Biochemist: The target is lumazine-binding protein from Alphaproteobacteria, possibly just one domain of it: MSDDYRAVAQQLKTYFNGLHYSDTVLLRRVLHPKARYVTATGEELVNLSMDEYLPIVAKRASPASRGEERKDEIVSIEFAGPKTAFAIVHCAVGERYFTDFLTFIKDRGRWQIISKVFHYDIVTGDTRKREDETCLT

The starting nanobody, numbered sequentially along its chain, is: QVQLQESGGGLVQAGGSLRLSCKASGIILRRVATTWYRQAPGKERELVALIIGPDIDATVDSVKGRFTISRDNVQNTVYLEMNNLKPEDTAVYYCNARRQSTLTSYWGQGTQVTVSS

The predicted pose of the binder on its target:
């Protein structure tokens, strides 16, 4: 296992913790300031900067505070060169099961996500849980 | 063509309230990202609140619990309700509307909010 693979995997662990605890300090360590947050899963395209995305994360009650089970998974990490990687991961937030396509760059010695493009599936029919789920990943 | 007109600014004492309006023409606000920014003298423009599509809204930590963003789809107007105002909220407040696919942004001319101690 290369040092770069371990570094990206560690950043992914921080990313999963940031999502589970709605911890924007952790997320800012992993998300590059220029990163884009994109999904076409819903009716309208969502395409956000980090300054737009992180307040949305901070508004919601965290999955941890709701007692939600974690379903974090690293499916794959692929490297194109010494400063470029692509990860496929899963996580769960509320009733949504996410598949994240995460492009990483190594910028100033740090691996950070520069692109978060994702799809989600609804995995439960409980109407109360669906009405409580107002956030994107 | 696309025009955004902010209104509702003014002078208010600390602890007071104001409601800013951003009325749009040439763009349908419920279909875009609409954001309030503010800029104090000598400082960079900063995001304050956003509303995206039908059901996503948020405020930044510095104004959380005091500011609320909302939209009237009939009037094609986004509001920023500001309560418990503090001197550090003094700034020119700008409305921005952004198309999600192209990231093309439109700005209003701004409205001054001044909070006296």
């Amino acid at each position: 296992m290369s040092d770069d693979y371990r570094a990206v995997a560690q950043q992914l662990k921080t990313y999963f913790n940031g999502l589970h605890y709605s911890d924007t300090v952790l997320l800012r360590r992993v998300l590059h300031p220029k990163a884009r947050y994109v999904t076409a899963t819903g009716e309208e395209l969502v395409n956000l900067s980090m300054d737009e995305y992180l307040p949305i994360v901070a508004k919601r009650a965290s999955p941890a505070s709701r007692g939600e089970e974690r379903k974090d998974e690293i499916v794959s990490i692929e490297f194109a060169g010494p400063k470029t990687a692509f990860a496929i991961v899963h996580c769960a937030v509320g009733e949504r099961y996410f598949t994240d396509f995460l492009t990483f760059i190594k910028d100033r010695g740090r691996w950070q996500i520069i692109s978060k493009v994702f799809h989600y599936d609804i995995v439960t029919g409980d109407t109360r849980k669906r009405e409580d789920e107002t956030c994107l990943t | 063509q696309v025009q955004l007109q902010e209104s509702g600014g003014g002078l208010v004492q600390a602890g007071g309230s104001l409601r800013l309006s951003c009325k749009a023409s040439g763009i349908i606000l419920r279909r875009v990202a609409t954001t309030w920014y503010r800029q104090a003298p000598g400082k960079e423009r900063e995001l304050v609140a956003l509303i995206i599509g039908p059901d996503i809204d948020a405020t930044v930590d510095s104004v959380k619990g005091r500011f609320t963003i909302s939209r009237d789809n009939v009037q094609n107007t986004v509001y920023l309700e500001m309560n418990n105002l503090k001197p550090e909220d003094t700034a020119v407040y700008y409305c921005n509307a952004r198309r999600q696919s192209t990231l093309t942004s439109y700005w209003g001319q701004g409205t001054q909010v001044t909070v006296s101690s």

Structural biologist: Every structure and outcome here is a computed prediction, not a laboratory measurement.

Biochemist: The first trial is Gln100Ala in the binder's CDR3, where the glutamine's backbone hydrogen-bonds to target Asn47. Does predicted binding increase, decrease or stay unchanged?

Structural biologist: It decreases sharply, and no reliable binding pose emerges. Alanine keeps the backbone, so the glutamine side chain probably helps seat the loop against the target's strand.

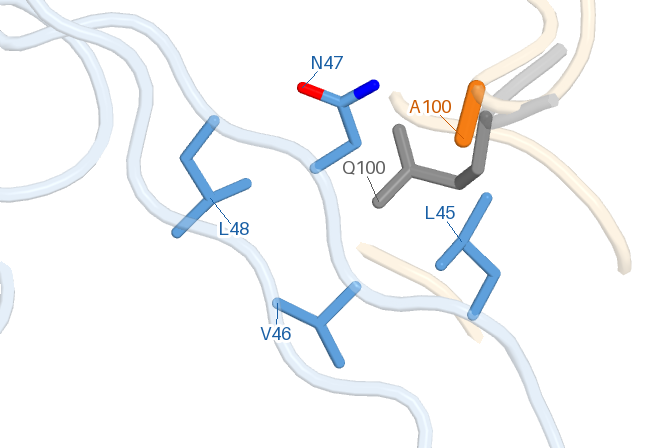
Gln100Ala near target Leu45 to Leu48, with the old side chain gray, the new one orange and target residues blue. The close-ups each come from a single predicted structure, whose polar contacts are dashed; the text counts only contacts that most of the models share.

Biochemist: In CDR2, Asp57 makes a salt bridge and a backbone hydrogen bond with target Lys59. Is Asp57Glu better, worse or the same as the parent sequence?

Structural biologist: Worse, in the prediction. Both interactions survive, so the contacts don't explain it; perhaps the longer side chain fits less comfortably.

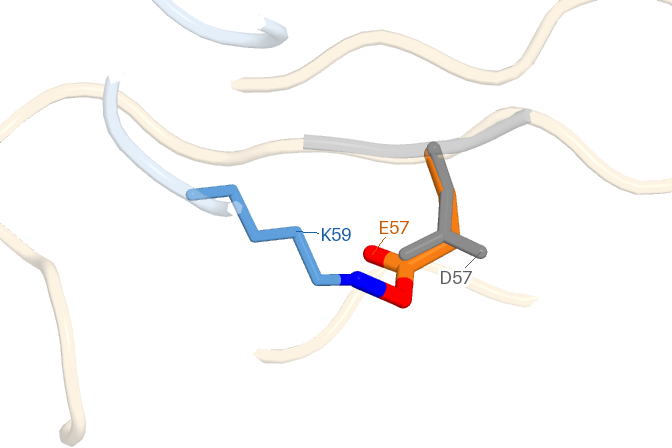
Asp57Glu with target Lys59.

Biochemist: Leu103 in CDR3 rests against target Arg36 and Asn47. What's the verdict on Leu103Gln?

Structural biologist: No real change in predicted binding. The new glutamine hydrogen-bonds to Arg36, and binder Gln100 engages Asn47 more closely, which may offset the lost leucine packing.

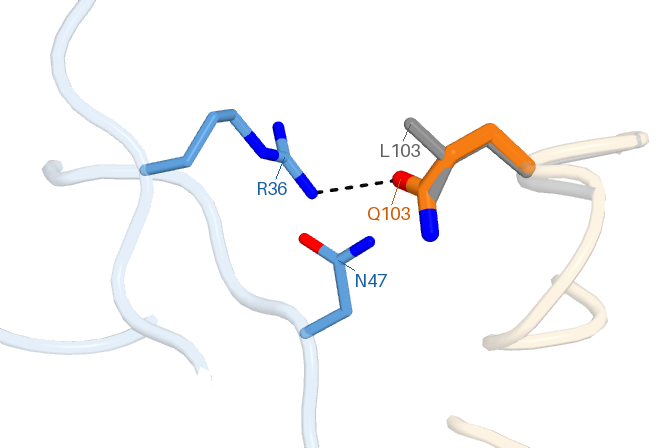
Leu103Gln with target Arg36 and Asn47.

Biochemist: Arg98 in CDR3 forms a salt bridge with target Glu52 and hydrogen-bonds to Asn47's backbone, but sits near the target's positive Arg36. What does Arg98Gln do?

Structural biologist: It leaves modelled binding about unchanged. Glutamine only grazes Glu52, while binder Gln100 gains contact with Asn47. Removing the charge probably sacrifices an attraction and relieves a repulsion together.

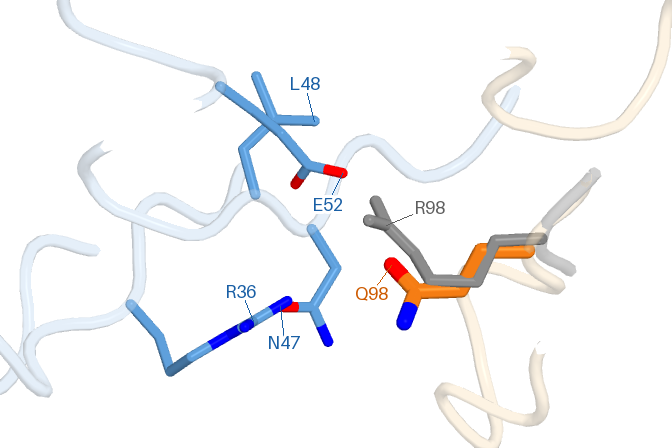
Arg98Gln with target Arg36, Asn47 and Glu52.

Biochemist: Back to Gln100 and its backbone bond to target Asn47. Does Gln100Leu bind more tightly than the parent sequence?

Structural biologist: No, far less tightly by prediction, with no dependable pose. Since leucine's bulk serves no better than alanine, the polar amide likely matters.

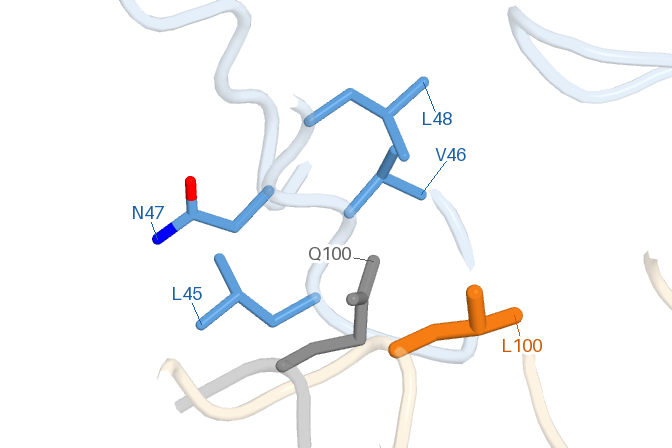
Gln100Leu with target Leu45 to Leu48.

Biochemist: Ser101 in CDR3 just brushes target Leu45. Claim: Ser101Gly and the parent sequence bind about equally. True or false?

Structural biologist: False; predicted binding is far worse, and the complex becomes uncertain. So light a contact doesn't account for that. Glycine's flexibility may unsettle the loop carrying Gln100.

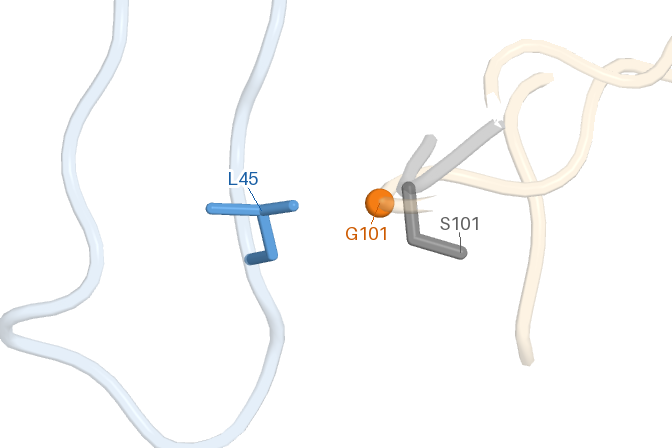
Ser101Gly with target Leu45.

Biochemist: Ala33 in CDR1 has no stable contact with the target. How would you classify Ala33Leu?

Structural biologist: Predicted binding increases, and this becomes the parent sequence. Leucine reaches target Leu48 and Glu52, apparently filling space that alanine leaves empty. Binder Gln100 gains a hydrogen bond to Asn47's backbone, although binder Ile52 loses contact with Leu48, and framework Leu47 with Glu52.

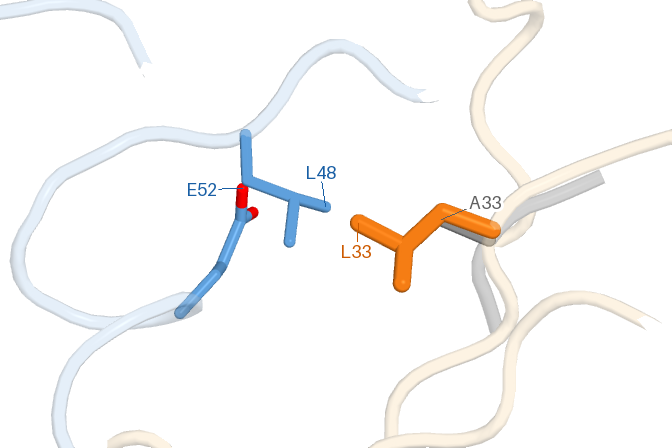
Ala33Leu with target Leu48 and Glu52.

Biochemist: Ser105 in CDR3 makes no consistent target contact. Is Ser105Gln better, worse or the same?

Structural biologist: About the same, as computed. Glutamine finds no lasting partner either, so the position seems to lie outside the interface.

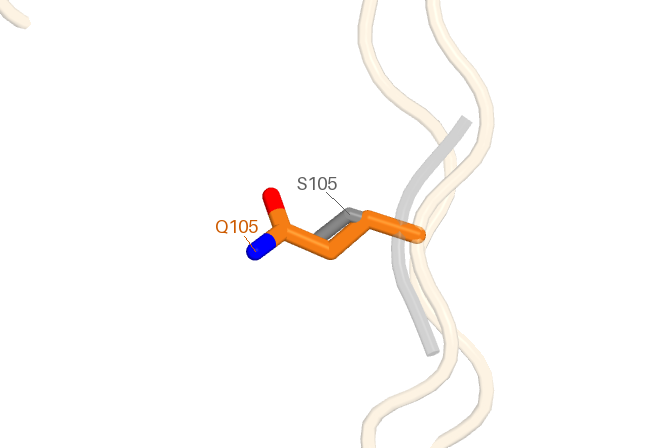
Ser105Gln, with no target residue close enough to draw.

Biochemist: The binder's Ile56, in CDR2, lies against the target's Ile56 and Leu136. Your verdict on Ile56Ser?

Structural biologist: Indifferent, according to the prediction. Serine hydrogen-bonds to target Thr134, while binder Asp57 loses its backbone bond to Lys59. The new polar contact may compensate for what is lost.

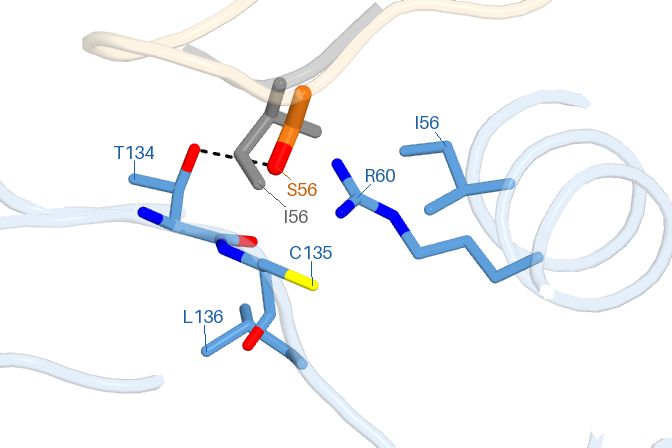
Ile56Ser with target Ile56, Thr134 and Leu136.

Biochemist: Arg98 still pairs with target Glu52 and bonds to Asn47's backbone, close to Arg36. What does Arg98Lys do?

Structural biologist: It enhances predicted binding, so the parent sequence now carries Ala33Leu/Arg98Lys. Lysine gives up the Asn47 bond but keeps the Glu52 salt bridge without crowding Arg36, and binder Leu47 regains contact with Glu52. Unlike glutamine, it seems to shed the repulsion while preserving the attraction.

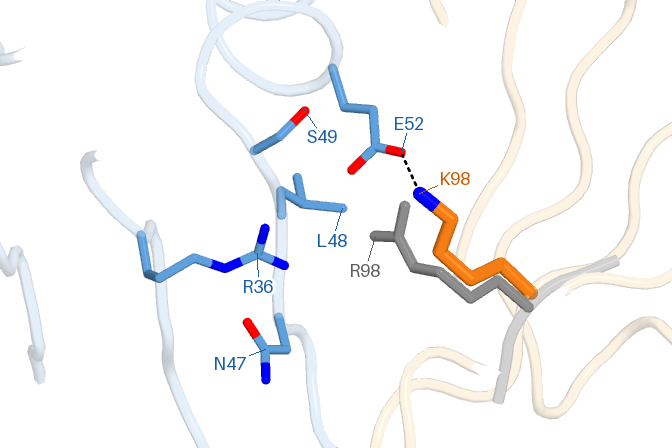
Arg98Lys with target Arg36, Asn47 and Glu52.

Biochemist: Binder Leu33 nestles against target Leu48 and Glu52. Does Leu33Phe bind more tightly?

Structural biologist: No, it is expected to bind far less tightly, and no convincing pose is found. The rigid ring is probably too large for the space.

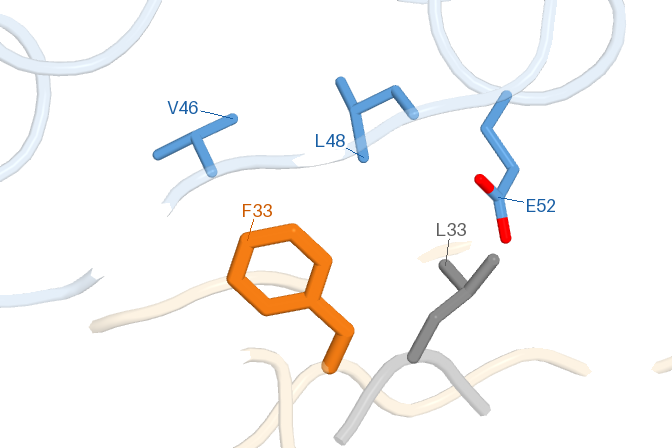
Leu33Phe with target Val46, Leu48 and Glu52.

Biochemist: Arg30 in CDR1 only skims target Glu44. True or false: Arg30His binds about as well as the parent sequence?

Structural biologist: True, as modelled. Histidine's contact with Glu44 is just as marginal, suggesting that this arginine's charge contributes little.

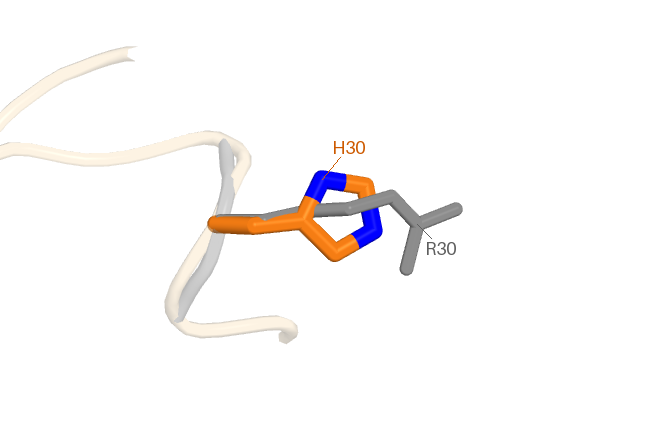
Arg30His, with no target residue near enough to show.

Biochemist: Binder Ile56 now leans on just the target's Ile56. Does Ile56Val increase binding, decrease it or leave it unchanged?

Structural biologist: Predicted binding is essentially unchanged. Valine keeps that contact, and with serine also tolerated, the position appears undemanding.

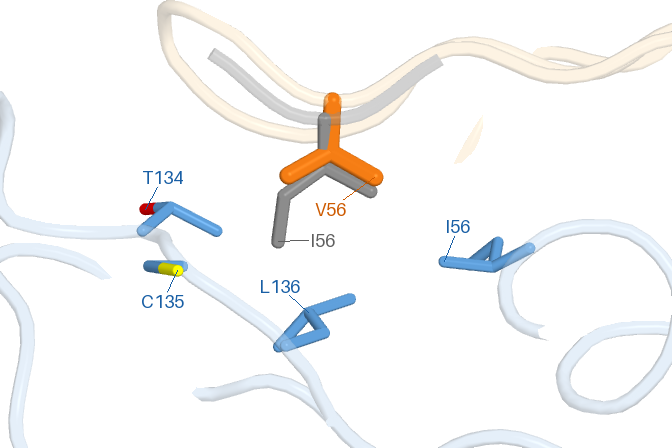
Ile56Val with target Ile56, Thr134 and Leu136.

Biochemist: Returning to Leu33, against target Leu48 and Glu52, is Leu33Val better, worse or the same?

Structural biologist: Worse, by prediction. Valine hardly reaches either residue. Binder Ile52 shifts from target Val46 to Leu48, while binder Arg31 loses packing with Glu44, and binder Leu50 with target Ile56. Valine, like alanine, is probably too short.

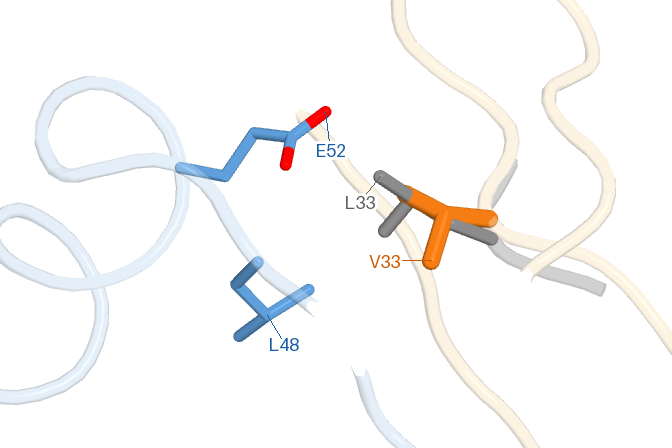
Leu33Val with target Leu48 and Glu52.

Biochemist: What's the verdict on Ser101Thr, at the CDR3 serine that lightly touches target Leu45?

Structural biologist: No real change is predicted. Threonine touches Leu45 just as lightly, and binder Ile56 picks up target Leu136. That fits the idea that a side chain here restrains the loop in a way glycine cannot.

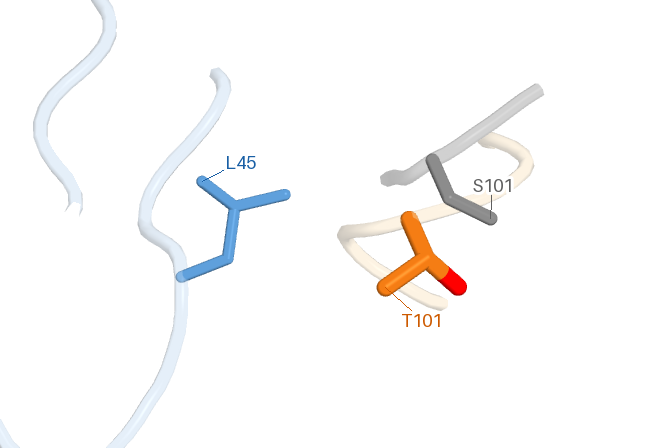
Ser101Thr with target Leu45.

Biochemist: Asp55 in CDR2 forms a salt bridge with target Arg96. What does Asp55Ser do?

Structural biologist: It leaves computed binding about where it was. Serine sits against target Asp132 instead, and binder Ile56 gains contact with Leu136. The salt bridge appears dispensable.

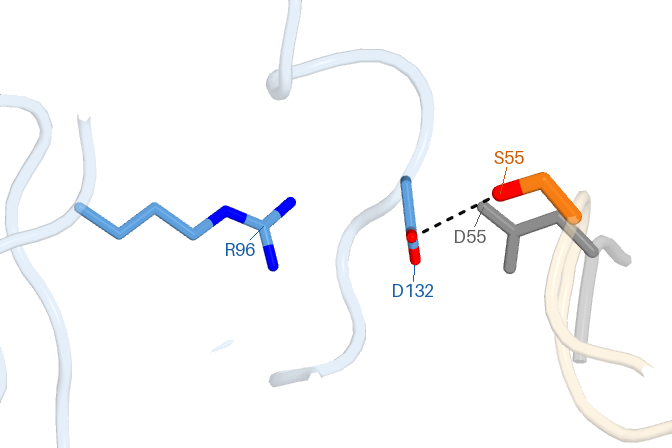
Asp55Ser with target Arg96 and Asp132.

Biochemist: Asp57 holds target Lys59 through a salt bridge and a backbone hydrogen bond. Does Asp57Asn bind more tightly?

Structural biologist: No, about as tightly, in the prediction. Asparagine keeps the backbone bond and replaces the salt bridge with a hydrogen bond, while binder Ile56 again reaches Leu136. Given glutamate's result, length seems to matter more than charge.

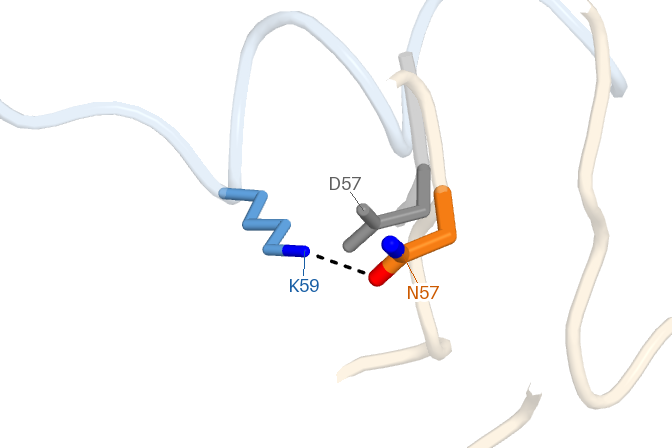
Asp57Asn with target Lys59.

Biochemist: Which design is best overall?

Structural biologist: Ala33Leu/Arg98Lys, which has a confidently modelled interface and is predicted to bind far better than the starting nanobody: QVQLQESGGGLVQAGGSLRLSCKASGIILRRVLTTWYRQAPGKERELVALIIGPDIDATVDSVKGRFTISRDNVQNTVYLEMNNLKPEDTAVYYCNAKRQSTLTSYWGQGTQVTVSS

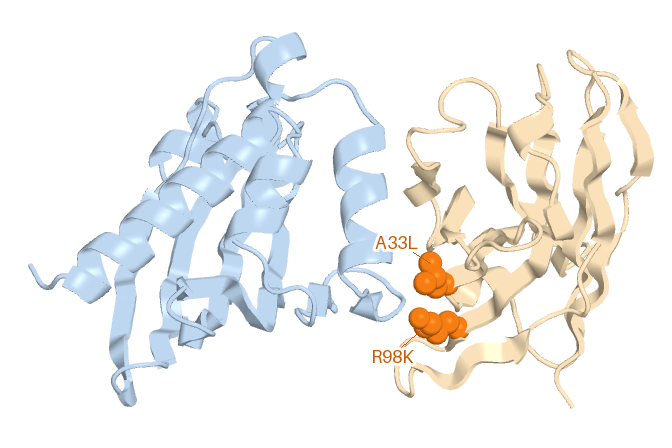
The whole final complex, with the target pale blue, the binder pale orange and the Ala33Leu/Arg98Lys side chains as orange spheres.

Biochemist: So what does this target want from a binder?

Structural biologist: The predictions favor a binder that grips the loop and strand from Glu44 to Leu48, along with the helical face from Glu52 to Lys59. On the binder, that means glutamine at 100 to hydrogen-bond with target Asn47, leucine at 33 to fit against Leu48 and Glu52, and lysine at 98 to pair with Glu52 while staying clear of Arg36. Position 57 suits a short polar partner for Lys59, either aspartate or asparagine, and 101 suits serine or threonine.

Binder Arg31, Leu47, Leu50, Ile52, Ala58 and Lys64 also contact the target, but no trial tests them. Positions 30, 55, 56, 103 and 105 tolerate the swaps tried. The predictions argue against alanine or leucine at 100, glycine at 101, glutamate at 57, and either an aromatic ring or a short side chain at 33.